The target was an MpsC domain-containing protein from Actinomycetota, annotated as part of a Na+-translocating, membrane potential-generating system. Its binding site was a largely helical surface mixing hydrophobic and polar side chains.

Target sequence, possibly a single domain: MTASQRESQGGDLRREISRALVELMKETTGRGPGRARTYINENVIVTLLRDTMTKAERTLLDEDKDEAVRDLRRLFQGVLREQAIETVQRITGRKVLAFLSDHALDPDYAIETFILEPGLTNDGS

Starting nanobody: QVQLQESGGGLVQPGGSLRLSCAASGRIYNPLFMSWFRQAPGKEREFVAVAIWASGNIFYADSVQGRFTVSRDDAKNTVYLQMNSLKPEDTAVYYCAIHALDPAGKGYEYWGQGTQVTVSA

Predicted structure:
Amino acid sequence: MTASQRESQGGDLRREISRALVELMKETTGRGPGRARTYINENVIVTLLRDTMTKAERTLLDEDKDEAVRDLRRLFQGVLREQAIETVQRITGRKVLAFLSDHALDPDYAIETFILEPGLTNDGS
Amino acid sequence: QVQLQESGGGLVQPGGSLRLSCAASGRIYNPLFMSWFRQAPGKEREFVAVAIWASGNIFYADSVQGRFTVSRDDAKNTVYLQMNSLKPEDTAVYYCAIHALDPAGKGYEYWGQGTQVTVSA
């Protein structure tokens, strides 16, 4: 496989992961994030999500009920954890060893990080 | 496949009470949380309350805090919204929504068709 083919397959992989995670969030929360962007470096995959708040979370945040918003964010991230791991494993064919998730409320960002098994050796030397 | 149906709406005087029900037509495999929303004529749909299945935590919008109470009957697959001290500004169509996972772990959002609540003298 040439370097050009690897880069093209990597671009397809990034797009597929982004699309799948947006769809997962839409199915889980009733509205998907506005944008998703996936970065892949060896066995690390990071997806940055924007516009992730539900109507309920937006209302609660606007009413200064930050604790309620944090509880809902925690719930959504917990629900997404297993399904996000399964999705990335299905798309990449590799085991996810760790999943790290965090969010910012204002501005509205979420970041989903996957550490994969080091089973595919890149020529990164 | 699962459908939600709200009931219990109607006409009530200010200060009165109503209890709304949201019943599922079948089994919801793994419910995560449910929400009540309402929409008054000419306004956007607004959040009323959310109840989280696993923790039992319930959160309310300021406009209803202390007056409305969410409860559920898991045996009947039914959730309730007890509305006390009703005000004319509570007049709206009330919707329930439930977020759940199917057996394959995919998330779904179920909505009811709504029930009208009218608060007027």
């Amino acid at each position: 496989m040439t370097a050009s083919q690897r880069e093209s397959q990597g671009g397809d992989l990034r797009r597929e992961i982004s699309r799948a995670l947006v769809e997962l969030m839409k199915e889980t929360t009733g509205r998907g994030p506005g944008r998703a962007r996936t970065y892949i470096n060896e066995n690390v995959i990071v997806t940055l999500l924007r516009d992730t708040m539900t109507k309920a979370e937006r209302t609660l945040l606007d009413e200064d009920k930050d604790e309620a918003v944090r509880d809902l964010r925690r719930l959504f991230q917990g629900v997404l954890r297993e399904q996000a791991i399964e999705t990335v494993q299905r798309i990449t064919g590799r085991k996810v060893l760790a999943f790290l998730s965090d969010h910012a409320l204002d501005p509205d960002y979420a970041i989903e990080t996957f550490i994969l098994e080091p089973g595919l050796t890149n020529d990164g030397s | 496949q699962v459908q939600l149906q709200e009931s219990g709406g109607g006409l009530v005087q200010p200060g009165g009470s109503l209890r709304l029900s949201c019943a599922a037509s079948g089994r919801i495999y793994n419910p995560l949380f449910m929400s009540w929303f309402r929409q008054a004529p000419g306004k956007e749909r607004e959040f009323v309350a959310v109840a989280i299945w696993a923790s039992g935590n319930i959160f309310y919008a300021d406009s209803v805090q202390g007056r409305f109470t969410v409860s559920r009957d898991d045996a009947k697959n039914t959730v309730y919204l007890q509305m006390n001290s009703l005000k004319p500004e509570d007049t709206a169509v009330y919707y329930c929504a439930i977020h759940a996972l199917d057996p394959a772990g995919k998330g779904y959002e179920y909505w009811g068709q709504g029930t009208q609540v009218t608060v007027s003298a």

All structures and binding effects described here were inferred by computation, not observed in experiments. Residues were numbered sequentially along each chain, not by an antibody convention. Each mutant was made from, and compared with, the best nanobody so far, termed the template.

With valine in place of Ile52 in CDR2, the target was predicted to be held about as tightly. Isoleucine had packed against target Leu72, whereas the shorter valine only grazed Leu72 and Leu75, apparently at little cost. The template was retained.

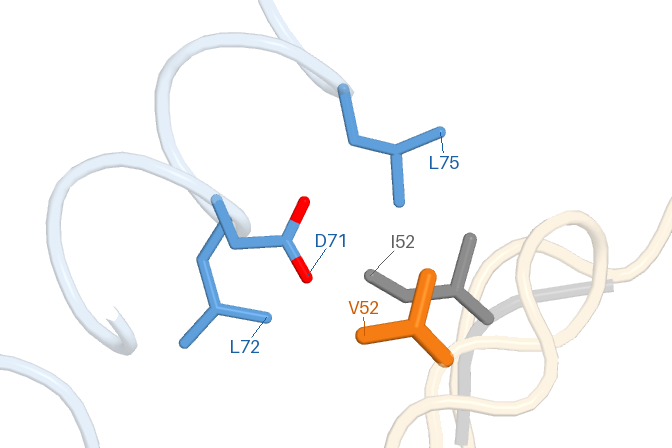
Valine in place of Ile52 near target Asp71, Leu72 and Leu75, with the old side chain gray, the new one orange and target residues blue. Here and below, any dashes link polar atoms that lie close in one sampled model; some don't hold up in repeat predictions, and the text doesn't count them.

Predicted affinity with tyrosine in place of Gly105 in CDR3 turned out lower. Glycine's backbone had hydrogen-bonded to target Gln83, while tyrosine packed on Gln83 and bonded through its backbone to target Thr28. Binder Ser55 gained a hydrogen bond to target Asp71, but framework Phe47 and Asp62 lost their packing on target Ala56 and Glu63, respectively. Those losses may have outweighed the gains, and the mutant was dropped.

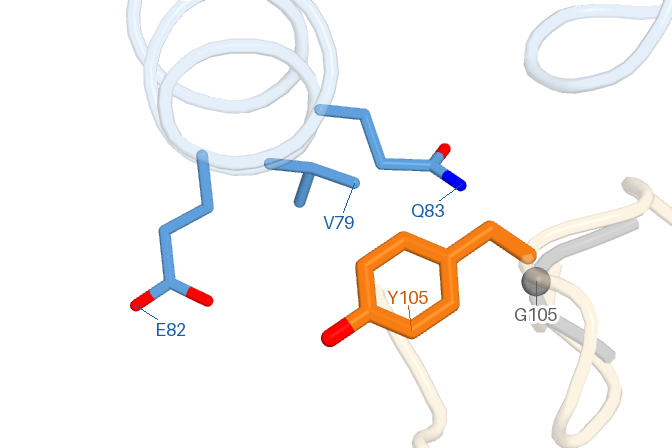
Tyrosine in place of Gly105 near target Val79, Glu82 and Gln83, with the old binder laid onto the new pose.

Threonine in place of Glu109 in CDR3 was read as a probable loss in affinity and was not kept. The glutamate had only brushed target Glu27, Thr29 and Gly30, yet the mutant could not be placed reliably on the target. Such slight contacts did not explain the loss.

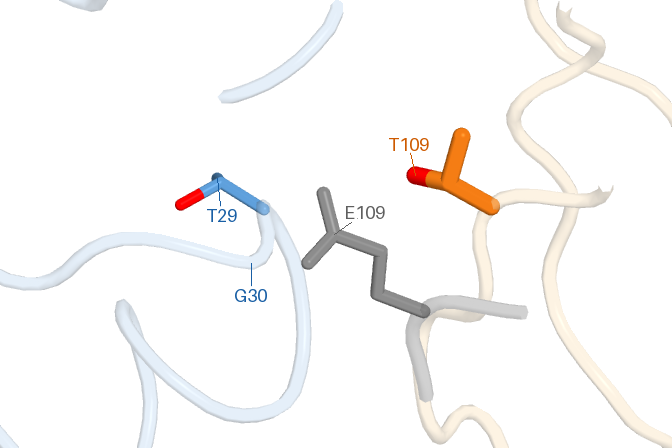
Threonine in place of Glu109 near target Thr29 and Gly30.

For arginine in place of Gly105 together with alanine in place of Gly107, the computed outcome was poorer engagement of the target. Gly105 had bonded to target Gln83, and Gly107 had lain loosely by Glu27, Thr28 and Gln83. The mutant's binding mode was uncertain. Replacing both glycines may have restricted CDR3, though neither substitution could be blamed alone, and both were discarded.

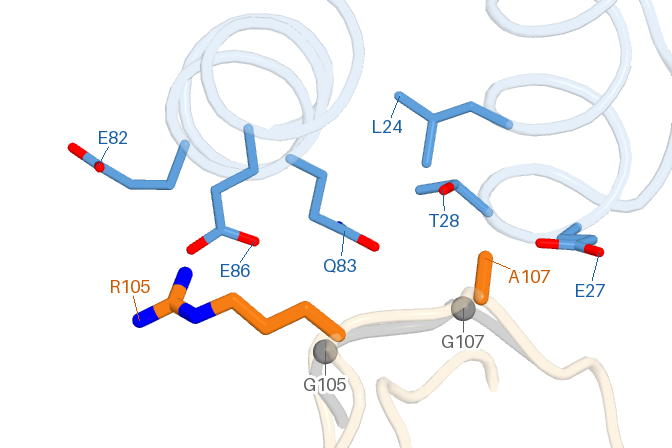
Arginine in place of Gly105 and alanine in place of Gly107, laid onto the earlier pose near target Glu27, Thr28, Glu82 and Gln83.

When aspartate in place of Tyr108 in CDR3 was assessed, the mutant underperformed the template in the prediction. Tyrosine had made only marginal contact with target Glu27, and no dependable pose emerged with aspartate. Repulsion between the acidic side chains was one possible cause. Tyr108 stayed.

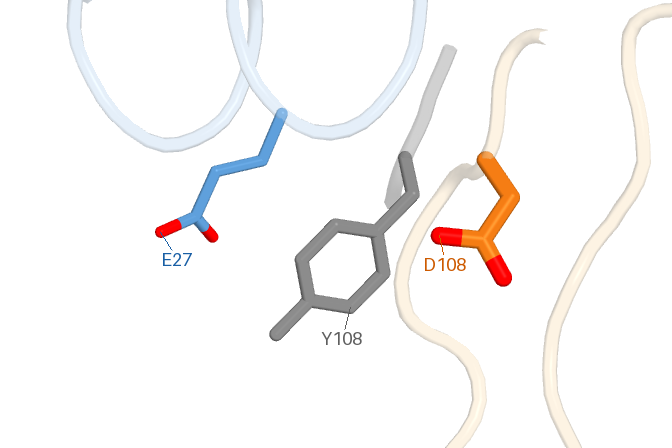
Aspartate in place of Tyr108 near target Glu27.

Introduced into CDR2, leucine in place of Phe59 was a large setback for predicted binding. The phenyl ring had rested on target Ala68, and the mutant had no well-defined placement. This suggested that a flat ring covered the small alanine better than a branched chain could. Phe59 was retained.

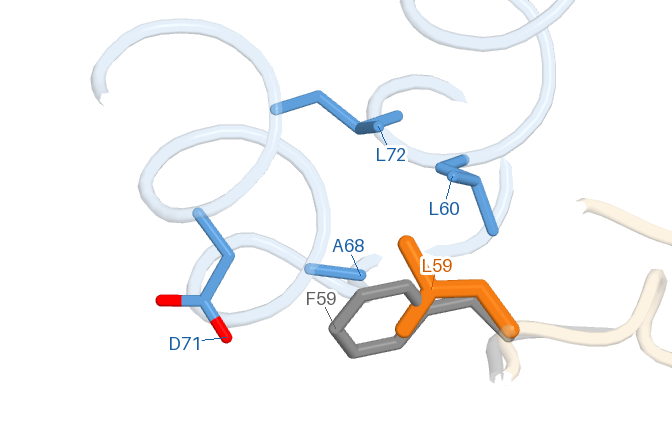
Leucine in place of Phe59, laid onto the earlier pose near target Leu60, Ala68, Asp71 and Leu72.

With phenylalanine in place of Ile52 and arginine in place of Lys106 in CDR3, the target was expected to be held more weakly. Ile52 had packed on target Leu72, while Lys106 had scarcely reached Glu27 and Gln83. The mutant yielded no trustworthy pose, leaving the cause unresolved, and neither substitution was kept.

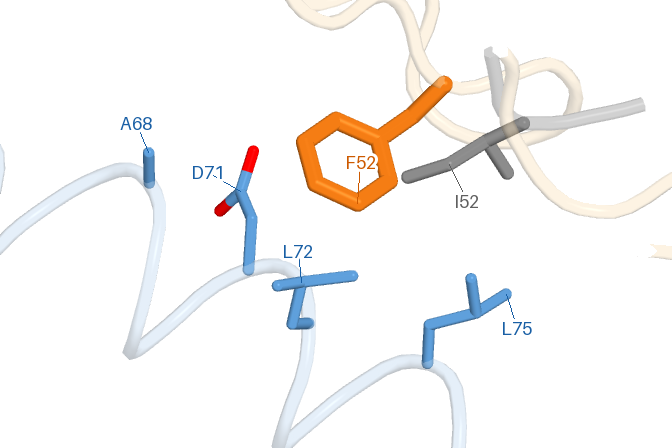
Phenylalanine in place of Ile52 near target Ala68, Asp71, Leu72 and Leu75.

Computed affinity with phenylalanine in place of His99 in CDR3 came out higher. Histidine had packed on target Thr29 and hydrogen-bonded to its backbone. Phenylalanine gave up the bond but kept the packing and also reached target Phe76, plausibly a better fit for this hydrophobic patch. Elsewhere, binder Phe33 took over target Ala56 from Phe47, which now met target Glu63, and binder Val50 packed on target Leu60. Binder Asp62 lost its backbone bond to Glu63 but also escaped that residue's like charge. This mutant became the template.

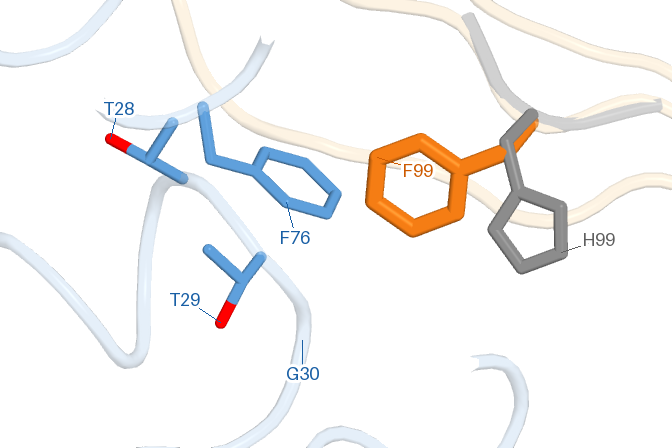
Phenylalanine in place of His99 near target Thr28, Thr29, Gly30 and Phe76, with the old binder laid onto the new pose.

Serine in place of Asn57 in CDR2, combined with proline in place of Gly105, was read as a probable large loss in affinity. In the new template, Asn57 hydrogen-bonded to target Asp71, and Gly105 lightly touched Glu27 and Thr28. The mutant could not be positioned with confidence. Serine may have been too short for the bond, or proline too rigid for the loop. The pair was rejected.

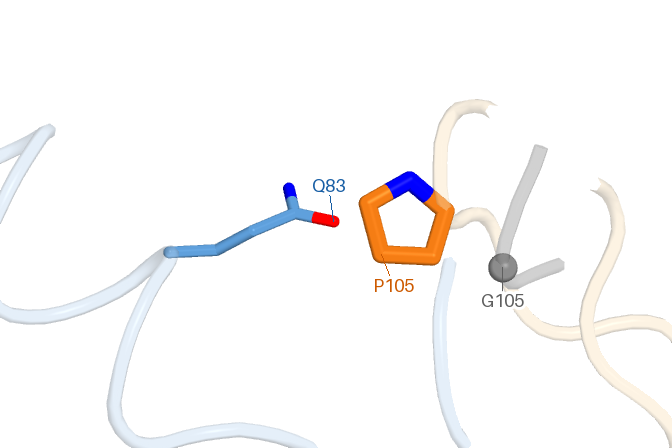
Proline in place of Gly105 near target Gln83.

For tyrosine in place of Phe59, the modelled outcome was improved engagement. The ring kept its packing on target Glu67 and Ala68 and added both packing and a hydrogen bond with Asp71. Tyrosine thus appeared to preserve the flat surface that leucine had lacked while offering a hydroxyl to the carboxylate. The substitution was carried forward.

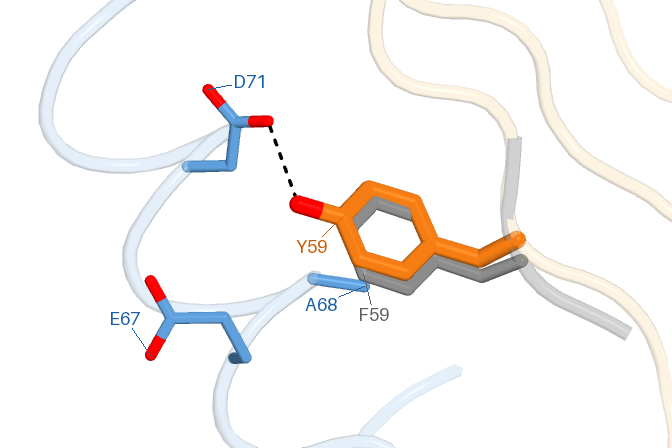
Tyrosine in place of Phe59 near target Glu67, Ala68 and Asp71.

Tyrosine in place of Phe33 in CDR1 and asparagine in place of Gly105 were assessed together, and the mutant was predicted to outperform the template. Tyr33 packed on target Ala56, Leu72 and Phe76, as phenylalanine had. Asn105 preserved the backbone bond that glycine by then made to target Thr28, and added packing and a hydrogen bond with Gln83, a natural partner for an amide. Although the new contacts lay at position 105, neither substitution was tested alone. Both entered the template.

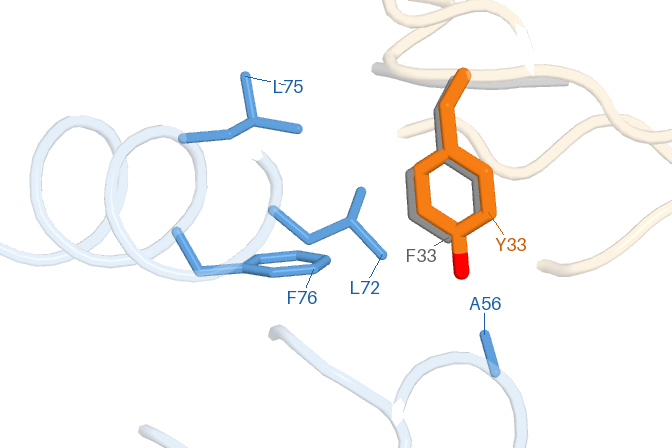
Tyrosine in place of Phe33 near target Ala56, Leu72, Leu75 and Phe76.

Introduced together, glutamine in place of Tyr33 and alanine in place of Gly107 were a setback for predicted binding. Gln33 packed on target Leu75 instead of Ala56, Leu72 and Phe76. Ala107 packed on target Thr28 but lacked glycine's backbone bonds to the Glu27 and Thr28 main chain. The pose shifted, gaining a salt bridge from binder Glu44 to target Lys55 and some packing, but breaking the bonds from binder Ser55 to target Asp71 and from Asn105 to Thr28. Either substitution could have unseated the binder, and neither was kept.

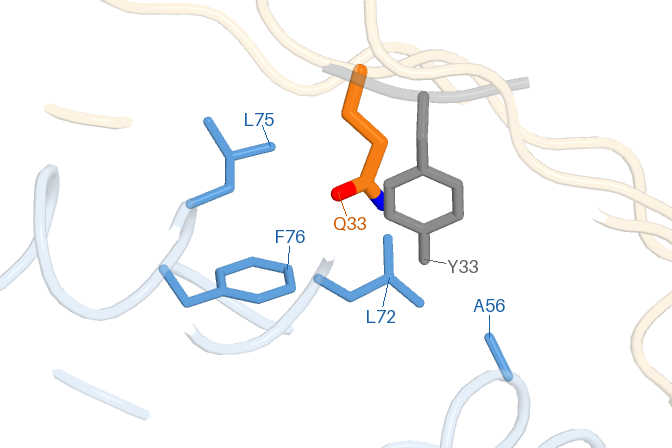
Glutamine in place of Tyr33 near target Ala56, Leu72, Leu75 and Phe76.

With proline in place of Tyr33 and threonine in place of Ile52, the target was predicted to be held far more weakly. Thr52 packed on target Asp71 and Leu72 as isoleucine had, but Pro33 traded the aromatic ring's contacts for Leu75. The pose moved, bringing binder Arg45 near the like-charged target Lys55 and pulling binder Phe99 off target Thr29. Loss of the ring was a plausible, though not isolated, cause. The mutant was discarded.

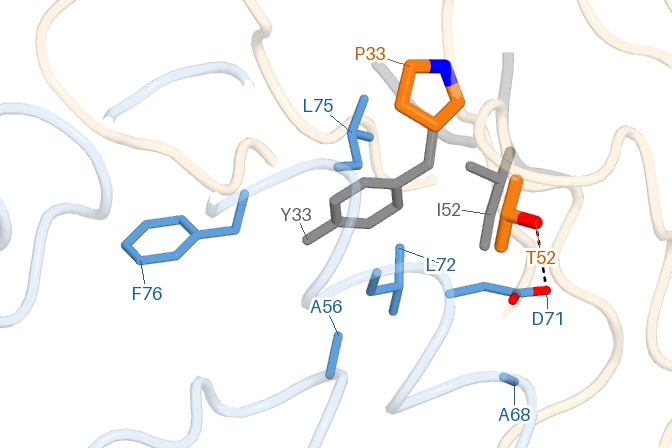
Proline in place of Tyr33 and threonine in place of Ile52 near target Ala56, Asp71, Leu72, Leu75 and Phe76.

Predicted affinity with glycine in place of Ala54 in CDR2 was essentially unchanged. Both residues merely skirted target Leu75, so the methyl group seemed to contribute little. The template stood.

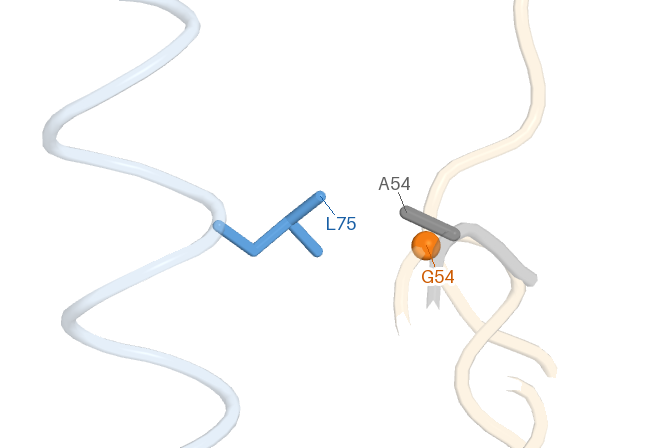
Glycine in place of Ala54 near target Leu75.

Tyrosine in place of both Ile52 and Phe99 was read as probably making no real difference to affinity. Both positions kept their packing, while Tyr52 added a hydrogen bond to the backbone of target Ala68, and Tyr99 to that of Thr28, Thr29 and Gly30. However, binder Gly107 lost its backbone bond to Thr28. That loss, or the cost of burying hydroxyls, may have offset the gains, and the template was retained.

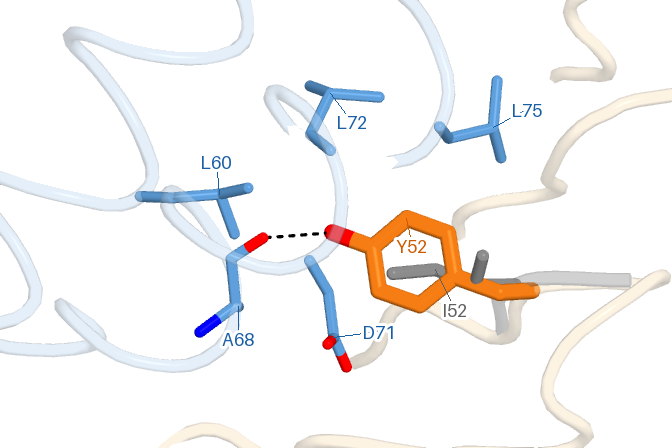
Tyrosine in place of Ile52 near target Leu60, Ala68, Asp71, Leu72 and Leu75.

The best design carried tyrosine in place of Phe33 and Phe59, phenylalanine in place of His99 and asparagine in place of Gly105. It was predicted to bind far better than the starting nanobody, with a confidently modelled interface.

Final sequence: QVQLQESGGGLVQPGGSLRLSCAASGRIYNPLYMSWFRQAPGKEREFVAVAIWASGNIYYADSVQGRFTVSRDDAKNTVYLQMNSLKPEDTAVYYCAIFALDPANKGYEYWGQGTQVTVSA

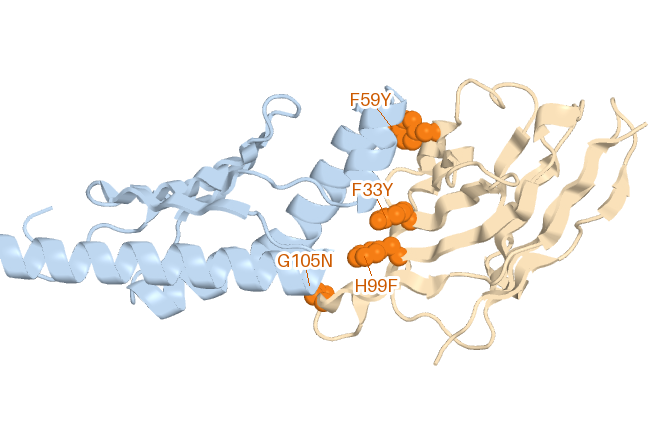
The final complex, with the target pale blue, the binder pale orange and side chains differing from the start as orange spheres.

Overall, the predictions favored aromatic rings at binder position 33, against target Ala56, Leu72 and Phe76, and at 99, against Thr29 and Phe76. They favored tyrosine at 59, covering target Ala68 and joining binder Ser55 and Asn57 in bonding to Asp71. In CDR3, the preferred design paired Asn105 with target Gln83 and used Gly107 for backbone bonds to Glu27 and Thr28. Binder Leu32, Phe47, Val50, Ile52 and Leu101 supplied further packing, while Tyr60 and Asp62 held target Lys65.

Position 52 tolerated valine and 54 glycine, and extra hydrogen bonds did not by themselves raise predicted affinity. The predictions disfavored leucine at 59, tyrosine at 105, aspartate at 108 and threonine at 109. They also disfavored every mutant that removed the ring at 33, replaced Gly107, or put arginine or proline at 105, although each of those carried another substitution as well.